# Substitutions in a nanobody against an alphaproteobacterial toxin

The starting design is a nanobody (VHH) that sits with its CDR3 loop against a strand and a neighbouring helix of a toxin from Alphaproteobacteria. The target sequence may represent just one domain of that toxin.

Target: MRRLDFARAALADLDAIYRHSLTEFGEAQADHYAGMIDAAFQLLAEFPEAGVLVPDRVDGLRRRNVGAHAILYQALTNRVRIVRLLHQRMDPNRHL

Starting design: QVQLQESGGGLVQAGGSLRLSCAASGGTSSINIMAWFRQAPGKAREFAAGISIKTGSTDYEDSVKGRFTISRDNAKNTMYLQMNSLKPEDTAVYYCAASVPVVDVITSSPDNYDYWGKGTQVTVSS

A model of the two together, with the target as the first chain:
């Protein structure tokens, strides 16, 4: 199991997702969704290659969906780096 | 605001041991993760060990596995790093870090942690 780390932009994405969920659906739903996302991070730590490679990149960026969002991440030698969380309709190459 | 104070650093011969402490005070109920980072001269600040406050789970940098043990006194908001079999390569300023916003995950990036101590010097002579 590799160690996780997070780009600052990924932490900002997570904060925005939680605040939006809290405003639209209340605390119980927001906490549940945050738990789904945390579980997805743990899955990636255990299986770093579970996401698919994003095409047309040289940096090894991968994508794994969770709920309405895509986790964009890199499987590095000793860690998994979470780069962004984008809504699934967003093009990763336009928002990185 | 959370305040962190390290202690227990010093000079030790190779093969020796030290125990570092990090006392947390202030709004400590918000602390989800505590960690030790270290910075050797001329190098970046690097993850050494971390502990989840909620689960007690721990993680270690490969170079310290089996030699260092992180622990926490649940009653005191105090984290410890027991450092055994010390090597000259362990010479560094050791920093206590706390709170990873948004996620309950031990992370190796220094910029993921909200609160930092001022550091304690560990010097291992050969």
């Amino acid at each position: 199991m590799r160690r996780l780390d997070f780009a600052r932009a990924a932490l900002a994405d997570l904060d925005a997702i939680y605040r939006h969920s809290l405003t639209e659906f209340g605390e119980a739903q927001a906490d549940h969704y945050a738990g789904m996302i945390d579980a997805a991070f743990q899955l990636l730590a255990e299986f770093p290659e579970a996401g698919v490679l994003v095409p047309d990149r040289v940096d090894g960026l991968r994508r794994r969906n969770v709920g309405a969002h895509a986790i964009l991440y890199q499987a590095l030698t000793n860690r998994v780096r979470i780069v962004r969380l984008l809504h699934q309709r967003m093009d990763p190459n336009r928002h990185l | 605001q959370v305040q962190l104070q390290e202690s227990g650093g010093g000079l030790v011969q190779a093969g020796g041991s030290l125990r570092l402490s990090c006392a947390a005070s202030g709004g400590t109920s918000s602390i989800n993760i505590m960690a030790w980072f270290r910075q050797a001269p001329g190098k970046a600040r690097e993850f050494a060990a971390g502990i989840s406050i909620k689960t007690g789970s721990t993680d270690y940098e490969d170079s310290v596995k089996g030699r260092f043990t992180i622990s926490r006194d649940n009653a005191k908001n105090t984290m410890y790093l027991q450092m055994n079999s010390l090597k000259p390569e362990d010479t560094a300023v050791y920093y206590c870090a706390a709170s990873v916003p948004v996620v309950d995950v031990i992370t190796s990036s220094p910029d993921n942690y909200d609160y930092w101590g001022k550091g304690t010097q560990v010097t291992v002579s050969s």

All structures here are modelled, and computation, not measurement, decides whether a substitution helps, hurts or leaves binding alone. Numbering is sequential along each chain and follows no antibody scheme.

The binder's Thr107 and Ser108 hydrogen-bond to the backbone of target Leu4, and its Asn112 to the backbone of target Phe6. Binder Val102, Val103 and Val105 between them cover target Leu4, Phe6, Leu14 and Asp15, while binder Asp111 meets target Arg8. Outside CDR3, the binder's Phe47, Asp59, Tyr60 and Glu61 gather around target Arg3, with both acids forming salt bridges. Every substitution below is in the binder.

## Design 1: Asn112→Ile

Asn112 hydrogen-bonds to the backbone of target Phe6 and rests against target Phe6 and Leu11. With isoleucine here, predicted binding is far weaker, and the nanobody cannot be placed reliably. Isoleucine is similar in size but its side chain cannot hydrogen-bond, so the likely cost is the link to the target strand. The starting design remains the running best.

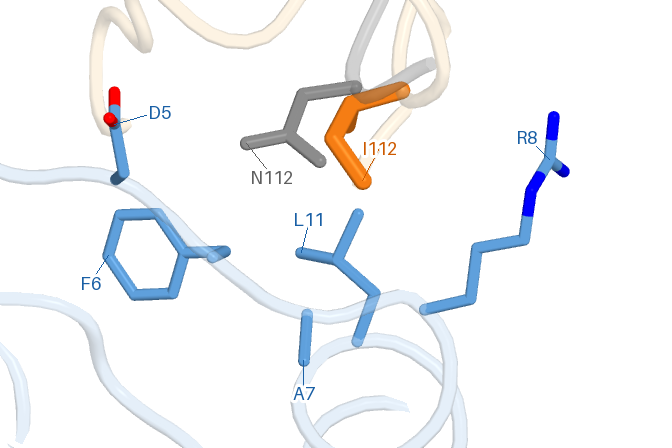
Asn112→Ile near target Phe6, Arg8 and Leu11, with the old side chain in gray, the new one in orange and target residues in blue. Only one of the repeated predictions is pictured each time, with dashes for its possible hydrogen bonds; a bond that most other predictions lack is treated as absent in the text.

## Design 2: Ser109→Leu

Ser109, which lies against target Asp5, becomes leucine. Predicted binding is weaker than for the starting design, so serine stays. No dependable model of the complex emerges, but leucine may reach too far for the space beside the strand.

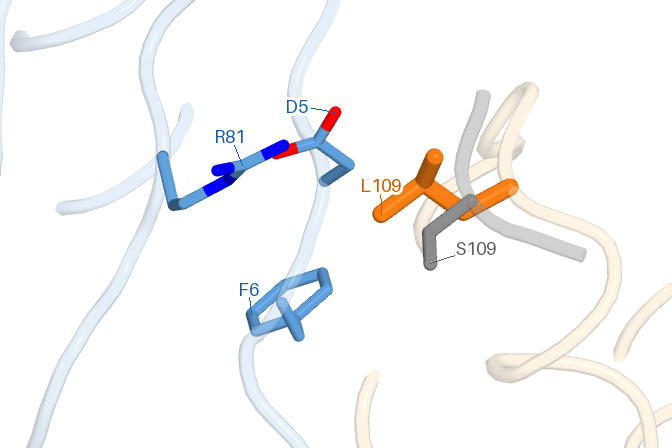
Ser109→Leu beside target Asp5, Phe6 and Arg81.

## Design 3: Asp59→Val + Thr107→Arg + Ser109→Met

Asp59 in CDR2 forms a salt bridge with target Arg3. Thr107 hydrogen-bonds to the backbone of target Leu4, and both it and Ser109 touch target Asp5. Changing them to valine, arginine and methionine makes predicted binding much weaker, and the set is dropped.

The new contacts are uncertain. Removing an acid and adding a base near an arginine-bearing surface could be unfavorable, as could crowding the strand with long side chains, but these effects cannot be separated.

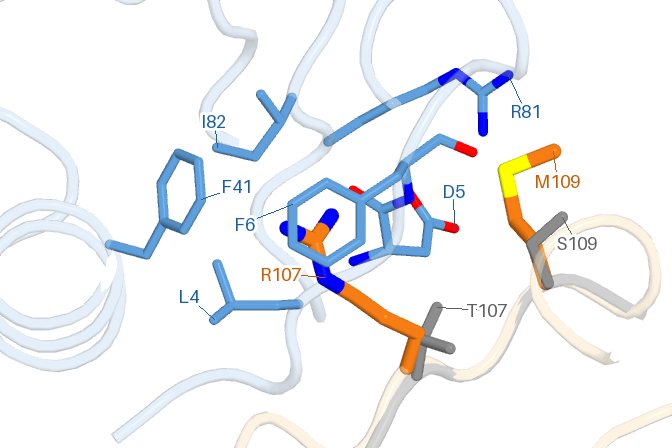
Thr107→Arg + Ser109→Met laid onto the earlier design's pose, near target Leu4, Asp5, Phe6 and Arg81.

## Design 4: Val102→Tyr + Ile106→Phe + Ser108→Gln

Val102 contacts target Leu14 and Asp15, and Ile106 only grazes target Leu4. Ser108 touches target Arg3 and pairs backbone to backbone with target Leu4. With tyrosine, phenylalanine and glutamine in their places, predicted binding is far weaker than for the running best, and no clear binding mode is found. All three side chains grow, so the loop may no longer fit, though no single substitution can be blamed.

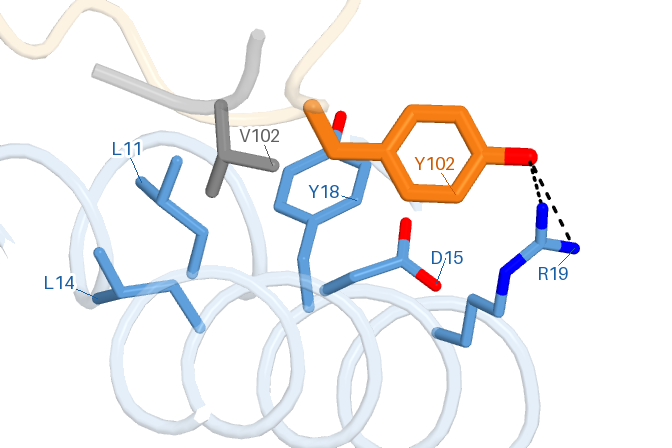
Val102→Tyr near target Leu14, Asp15 and Tyr18.

## Design 5: Val100→Thr + Pro101→Phe + Ser108→Tyr

Val100 has no consistent target contact, Pro101 just brushes target Leu11, and Ser108 meets target Arg3 and the Leu4 backbone. Threonine, phenylalanine and tyrosine at these positions give stronger predicted binding, and this becomes the running best.

Phe101 now rests on target Leu11, while Thr100 still has no steady partner. Tyr108 lies against target Arg3 without the backbone bond that serine made. Elsewhere, binder Val102 gains a backbone hydrogen bond to target Asp15 and contact with target Tyr18, the backbone of binder Asp104 bonds to target Asp38, and binder Phe47 leaves target Arg3. The loop appears to settle toward the helices, perhaps helped by a larger nonpolar face and a freer backbone at 101, but the gain belongs to the set.

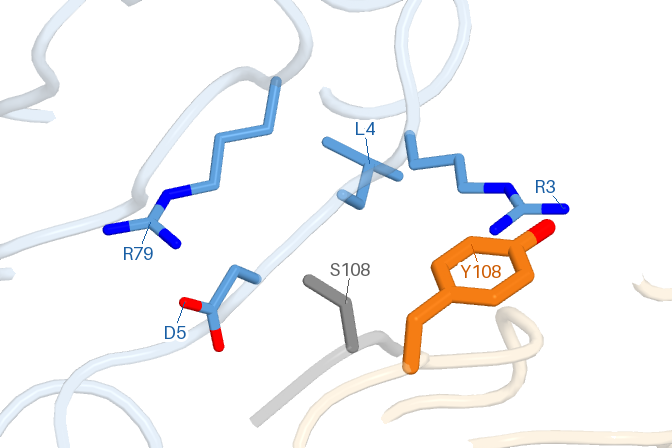
Ser108→Tyr beside target Arg3, Leu4 and Asp5.

## Design 6: Asp104→Glu

Asp104 bonds through its backbone to target Asp38, which puts two negative charges close together. Lengthening it to glutamate leaves predicted binding about the same, so aspartate stays.

Glu104 keeps both the bond and the like-charge pairing, and now also leans on target Asp38. Binder Val105 picks up target Gln42, while binder Val103 loses target Phe41. A bond made by the backbone plausibly depends little on side-chain length.

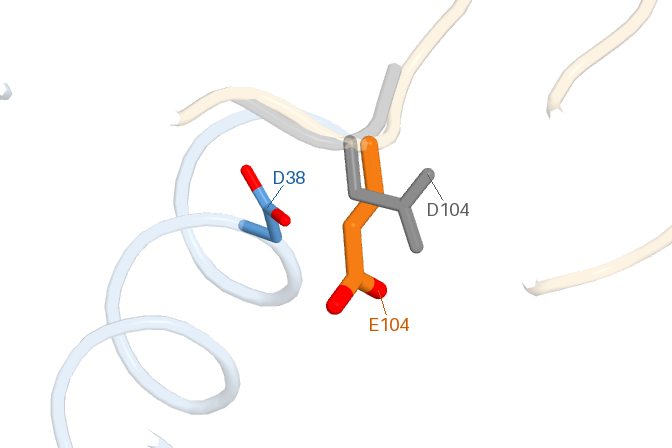
Asp104→Glu next to target Asp38.

## Design 7: Asn112→Asp

In the running best, Asn112 bonds to the backbone of target Phe6 and touches target Leu11. Aspartate makes predicted binding far weaker and leaves the complex unresolved. The shape is nearly identical, which points to chemistry: the amide can donate a hydrogen bond to a backbone carbonyl, whereas the carboxylate cannot and is costly to bury.

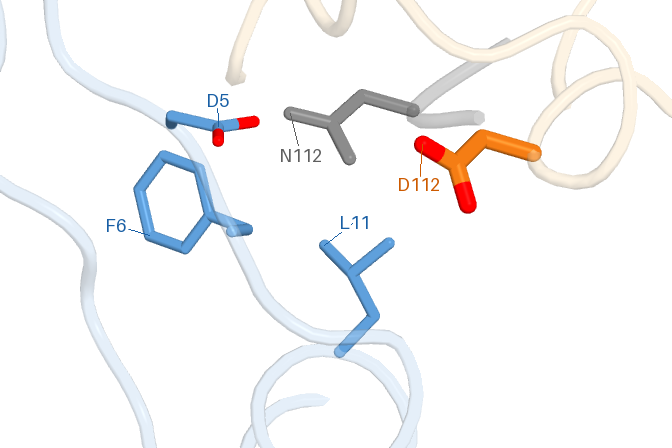
Asn112→Asp near target Asp5, Phe6 and Leu11.

## Design 8: Ser57→Asn + Phe101→Pro + Tyr108→Ser

Ser57 in CDR2, which makes no lasting target contact, becomes asparagine. Phe101, on target Leu11, and Tyr108, on target Arg3, return to their starting identities. The result is much weaker predicted binding than the running best, with no trustworthy placement. This suggests that one or both aromatic rings matter, although the substitution at 57 may also contribute.

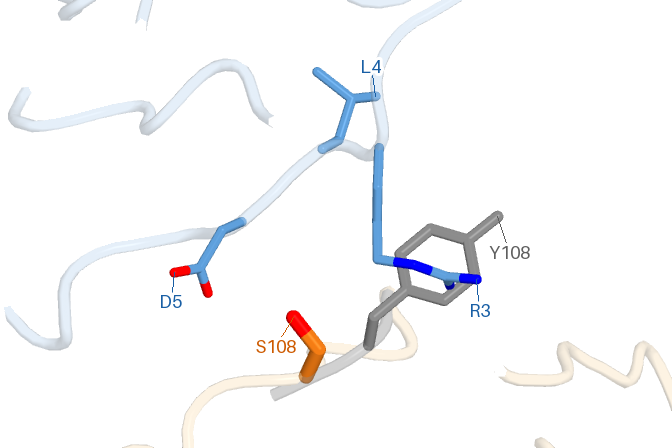
Tyr108→Ser beside target Arg3, Leu4 and Asp5.

## Design 9: Phe101→Lys + Val105→Thr + Asn112→Leu

Phe101 and Asn112 both touch target Leu11, Asn112 also bonds to the target's Phe6 backbone, and Val105 sits against target Leu4. Predicted binding is far weaker with this trio of substitutions, and new contacts cannot be assigned. Two nonpolar contacts become more polar while a hydrogen-bonding amide disappears, and any of these could account for the loss.

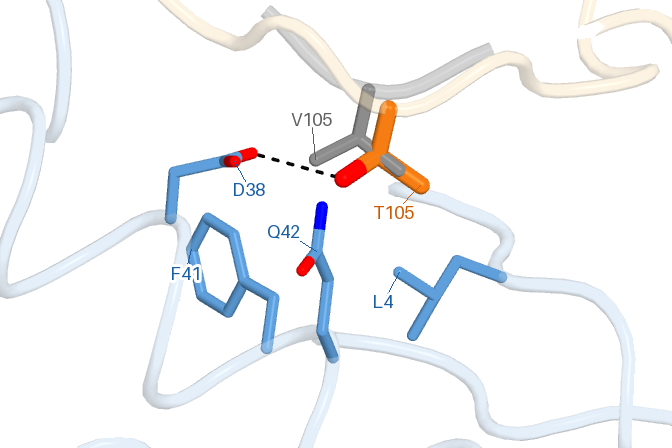
Val105→Thr among target Leu4, Asp38, Phe41 and Gln42.

## Design 10: Phe101→Arg

Here only Phe101, the ring against target Leu11, is replaced. Arginine gives far weaker predicted binding and no settled complex, so phenylalanine stays. Although target Asp15 is nearby, a flexible, charged side chain probably covers leucine poorly, and target Arg8 may repel it.

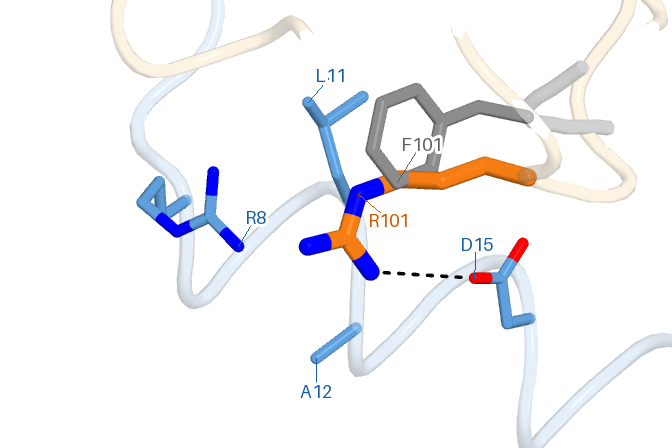
Phe101→Arg near target Arg8, Leu11 and Asp15.

## Design 11: Ser109→Val

Ser109 makes only glancing contact with target Asp5 in the running best. With valine, predicted binding is stronger, and the substitution is carried forward.

Val109 sits against target Asp5, and binder Asp111 gains both close contact and a salt bridge with target Arg8. A short, beta-branched residue may fill the gap and steady this stretch of the loop. The longer leucine fares worse in design 2, which fits a size limit, though that comparison uses a different background.

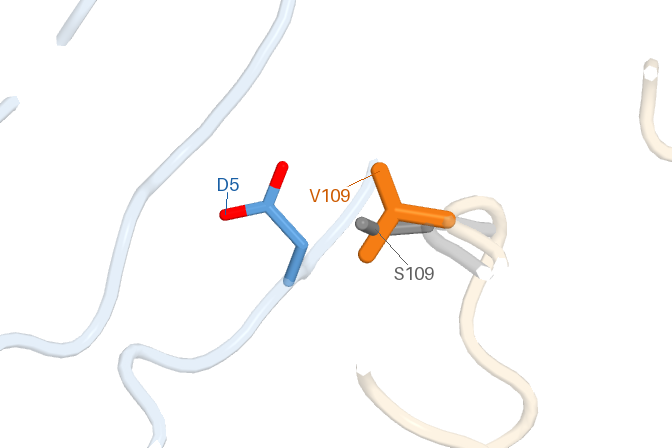
Ser109→Val next to target Asp5.

## Design 12: Phe101→Asn

Phe101 still lies on target Leu11 in the new running best. Exchanging it for asparagine leaves predicted binding much weaker, with the nanobody's position uncertain. A small polar amide presumably cannot replace the broad nonpolar surface of the ring, so positive charge is unlikely to be the only problem at this position.

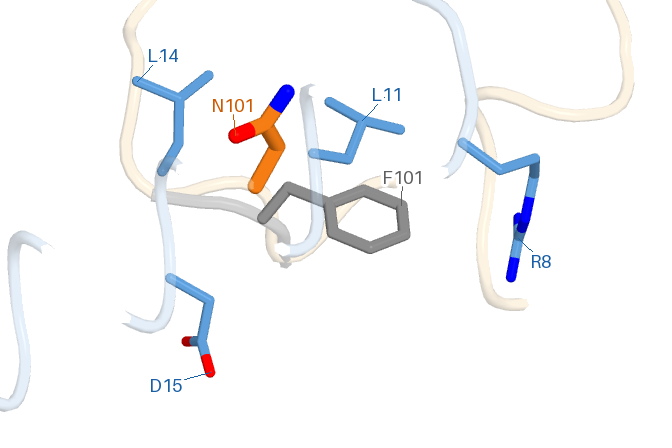
Phe101→Asn near target Arg8, Leu11, Leu14 and Asp15.

## Design 13: Phe101→Arg

Arginine again replaces the ring on target Leu11, now with Val109 present. Predicted binding is far weaker than for the running best, and no reliable arrangement is found. The gain from Val109 evidently does not make up for an unsuitable side chain at 101.

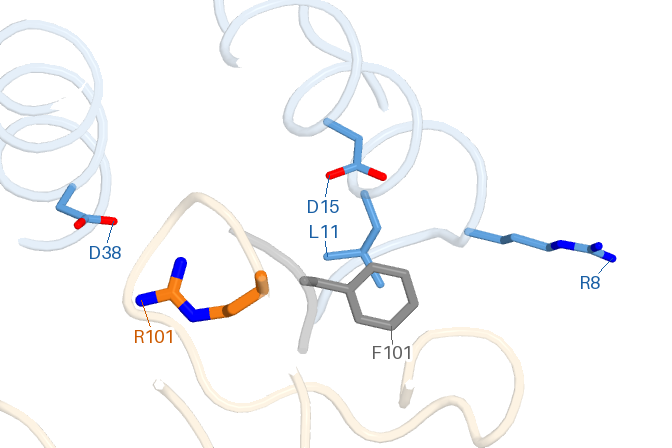
Phe101→Arg with target Arg8, Leu11, Asp15 and Asp38.

## Design 14: Val105→His + Thr107→Met + Val109→Asn

These residues line the target strand: Val105 touches target Leu4 and Phe6, Thr107 touches target Phe6, and Val109 touches target Asp5. Replacing all three yields much weaker predicted binding, and none is kept. There is no dependable structure to inspect. Each substitution removes a beta-branched residue, so the loop's shape may suffer along with its nonpolar fit.

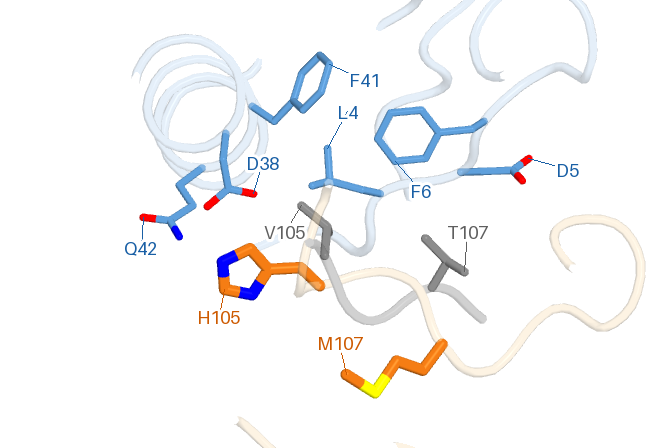
Val105→His + Thr107→Met near target Leu4, Phe6, Asp38 and Phe41.

## Design 15: Phe101→Trp + Asp104→Asn + Val105→Ile

Phe101 covers target Leu11, Asp104 bonds through its backbone to the like-charged target Asp38, and Val105 contacts target Leu4 and Phe6. With tryptophan, asparagine and isoleucine, predicted binding is stronger, and all three enter the running best.

Trp101 spans target Leu11 and Asp15. Asn104 keeps the backbone bond without the adjacent negative charges. Ile105 retains target Leu4 and trades target Phe6 for Asp38, Phe41 and Gln42 on the helix. Modestly larger hydrophobic residues seem to fill the site better, although this design alone cannot divide the credit.

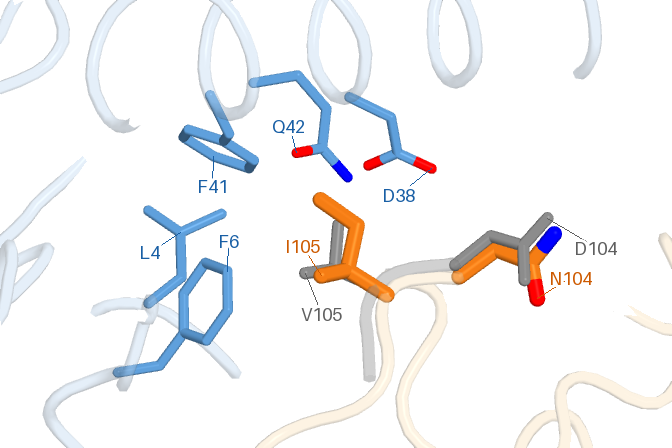
Val105→Ile + Asp104→Asn among target Leu4, Asp38, Phe41 and Gln42.

## Design 16: Trp101→Phe + Asp111→Trp + Asn112→Met

Trp101 touches target Leu11 and Asp15, Asp111 forms a salt bridge with target Arg8, and Asn112 contacts target Phe6 and bonds to its backbone. This combination has far weaker predicted binding and no well-defined complex. Phenylalanine at 101 is tolerated earlier, so losing the salt bridge and the amide is the likelier cause, though neither is isolated here.

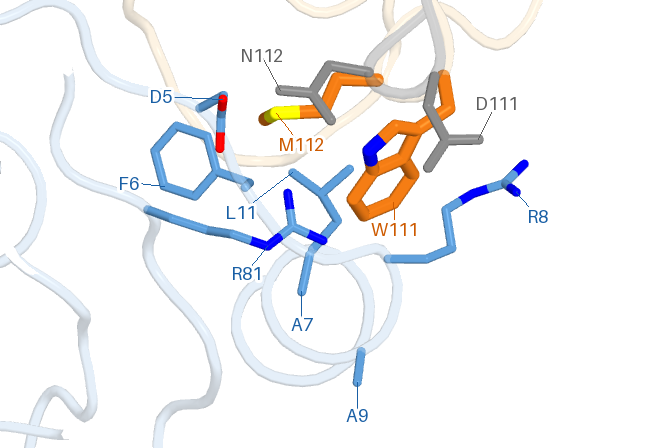
Asp111→Trp + Asn112→Met laid onto the earlier design's pose, near target Phe6, Arg8 and Leu11.

## Design 17: Asn104→Asp

Asn104, whose backbone bonds to target Asp38, reverts to aspartate. Predicted binding is essentially unchanged, and the running best keeps asparagine. The backbone bond persists with Asp104. Removing the charge therefore seems to explain little of the gain in design 15, leaving Trp101, Ile105 or both as the probable source.

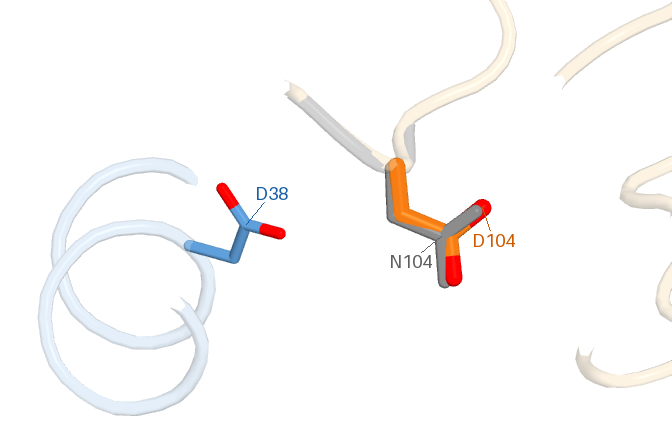
Asn104→Asp next to target Asp38.

## Design 18: Val103→Ile + Tyr108→Phe + Asn112→Trp

Val103 nestles among target Phe6, Leu14 and Phe41, Tyr108 lies against target Arg3, and Asn112 holds the target's Phe6 backbone. Predicted binding comes out much weaker after these substitutions, with no credible placement. The first two are conservative, so the bulky tryptophan is the natural suspect given the other results at 112. Crowding at 103 or loss of the hydroxyl at 108 cannot be excluded.

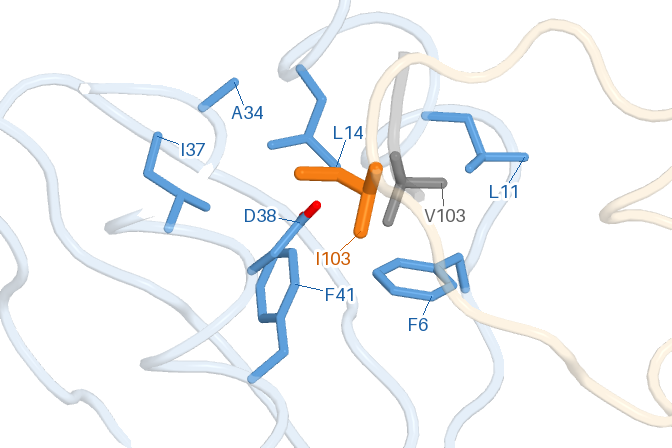
Val103→Ile laid onto the earlier design's pose, among target Phe6, Leu14, Ile37 and Phe41.

## Design 19: Val103→Pro

Val103, in the hydrophobic patch of target Phe6, Leu14 and Phe41, becomes proline. Predicted binding is far weaker, so valine stays. Pro103 still touches target Phe6 and Leu14 but no longer reaches Phe41. That contact alone hardly explains the drop, since it also disappears in design 6 with little effect. Proline may additionally force an unfavorable backbone shape on the loop.

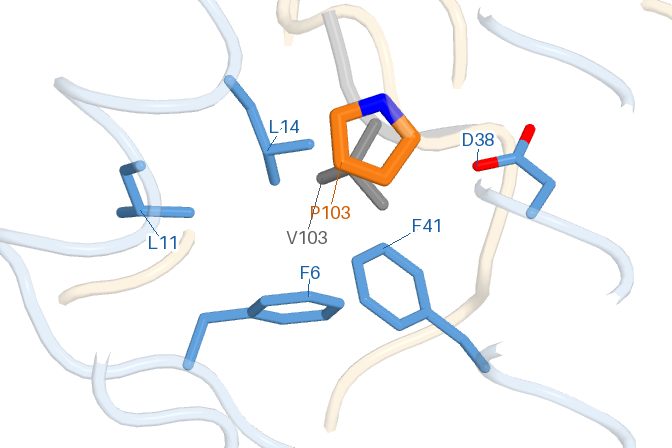
Val103→Pro among target Phe6, Leu14 and Phe41.

## The overall best design

Design 15 is the overall best, with far stronger predicted binding than the start and a confidently modelled interface. It carries Val100→Thr + Pro101→Trp + Asp104→Asn + Val105→Ile + Ser108→Tyr + Ser109→Val.

Final design: QVQLQESGGGLVQAGGSLRLSCAASGGTSSINIMAWFRQAPGKAREFAAGISIKTGSTDYEDSVKGRFTISRDNAKNTMYLQMNSLKPEDTAVYYCAASTWVVNIITYVPDNYDYWGKGTQVTVSS

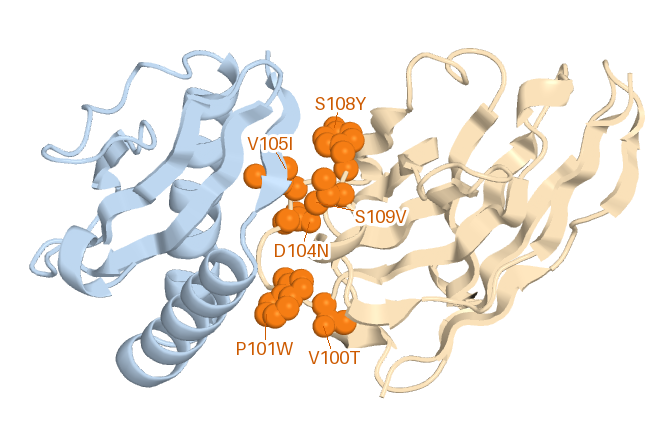
The whole final complex, with the target in pale blue, the binder in pale orange and side chains that differ from the start as orange spheres.

## What this target wants from a binder

The predictions favor a CDR3 that lays hydrophobic side chains between the target's strand and helices. At binder position 101 they favor a large aromatic over target Leu11. They also favor keeping Val103 against target Phe6, Leu14 and Phe41. The best design adds a branched aliphatic residue, Ile105, reaching from target Leu4 to Phe41, and uses the backbones of binder 102 and 104 to bond to target Asp15 and Asp38. The side chain at 104 is tolerant, with aspartate, glutamate and asparagine all accepted.

Along the strand, the predictions favor the amide of Asn112 for the target's Phe6 backbone and a compact valine at 109 beside target Asp5, with binder Thr107 resting on target Phe6. The target's arginines are met by acids, binder Asp111 for Arg8 and binder Glu61 for Arg3. Binder Tyr108 also lies against Arg3, though its individual contribution is untested.

The clearest things to avoid, by these predictions, are replacing Asn112, putting arginine or asparagine at 101 and putting proline at 103. Leucine at 109 carries a smaller predicted cost.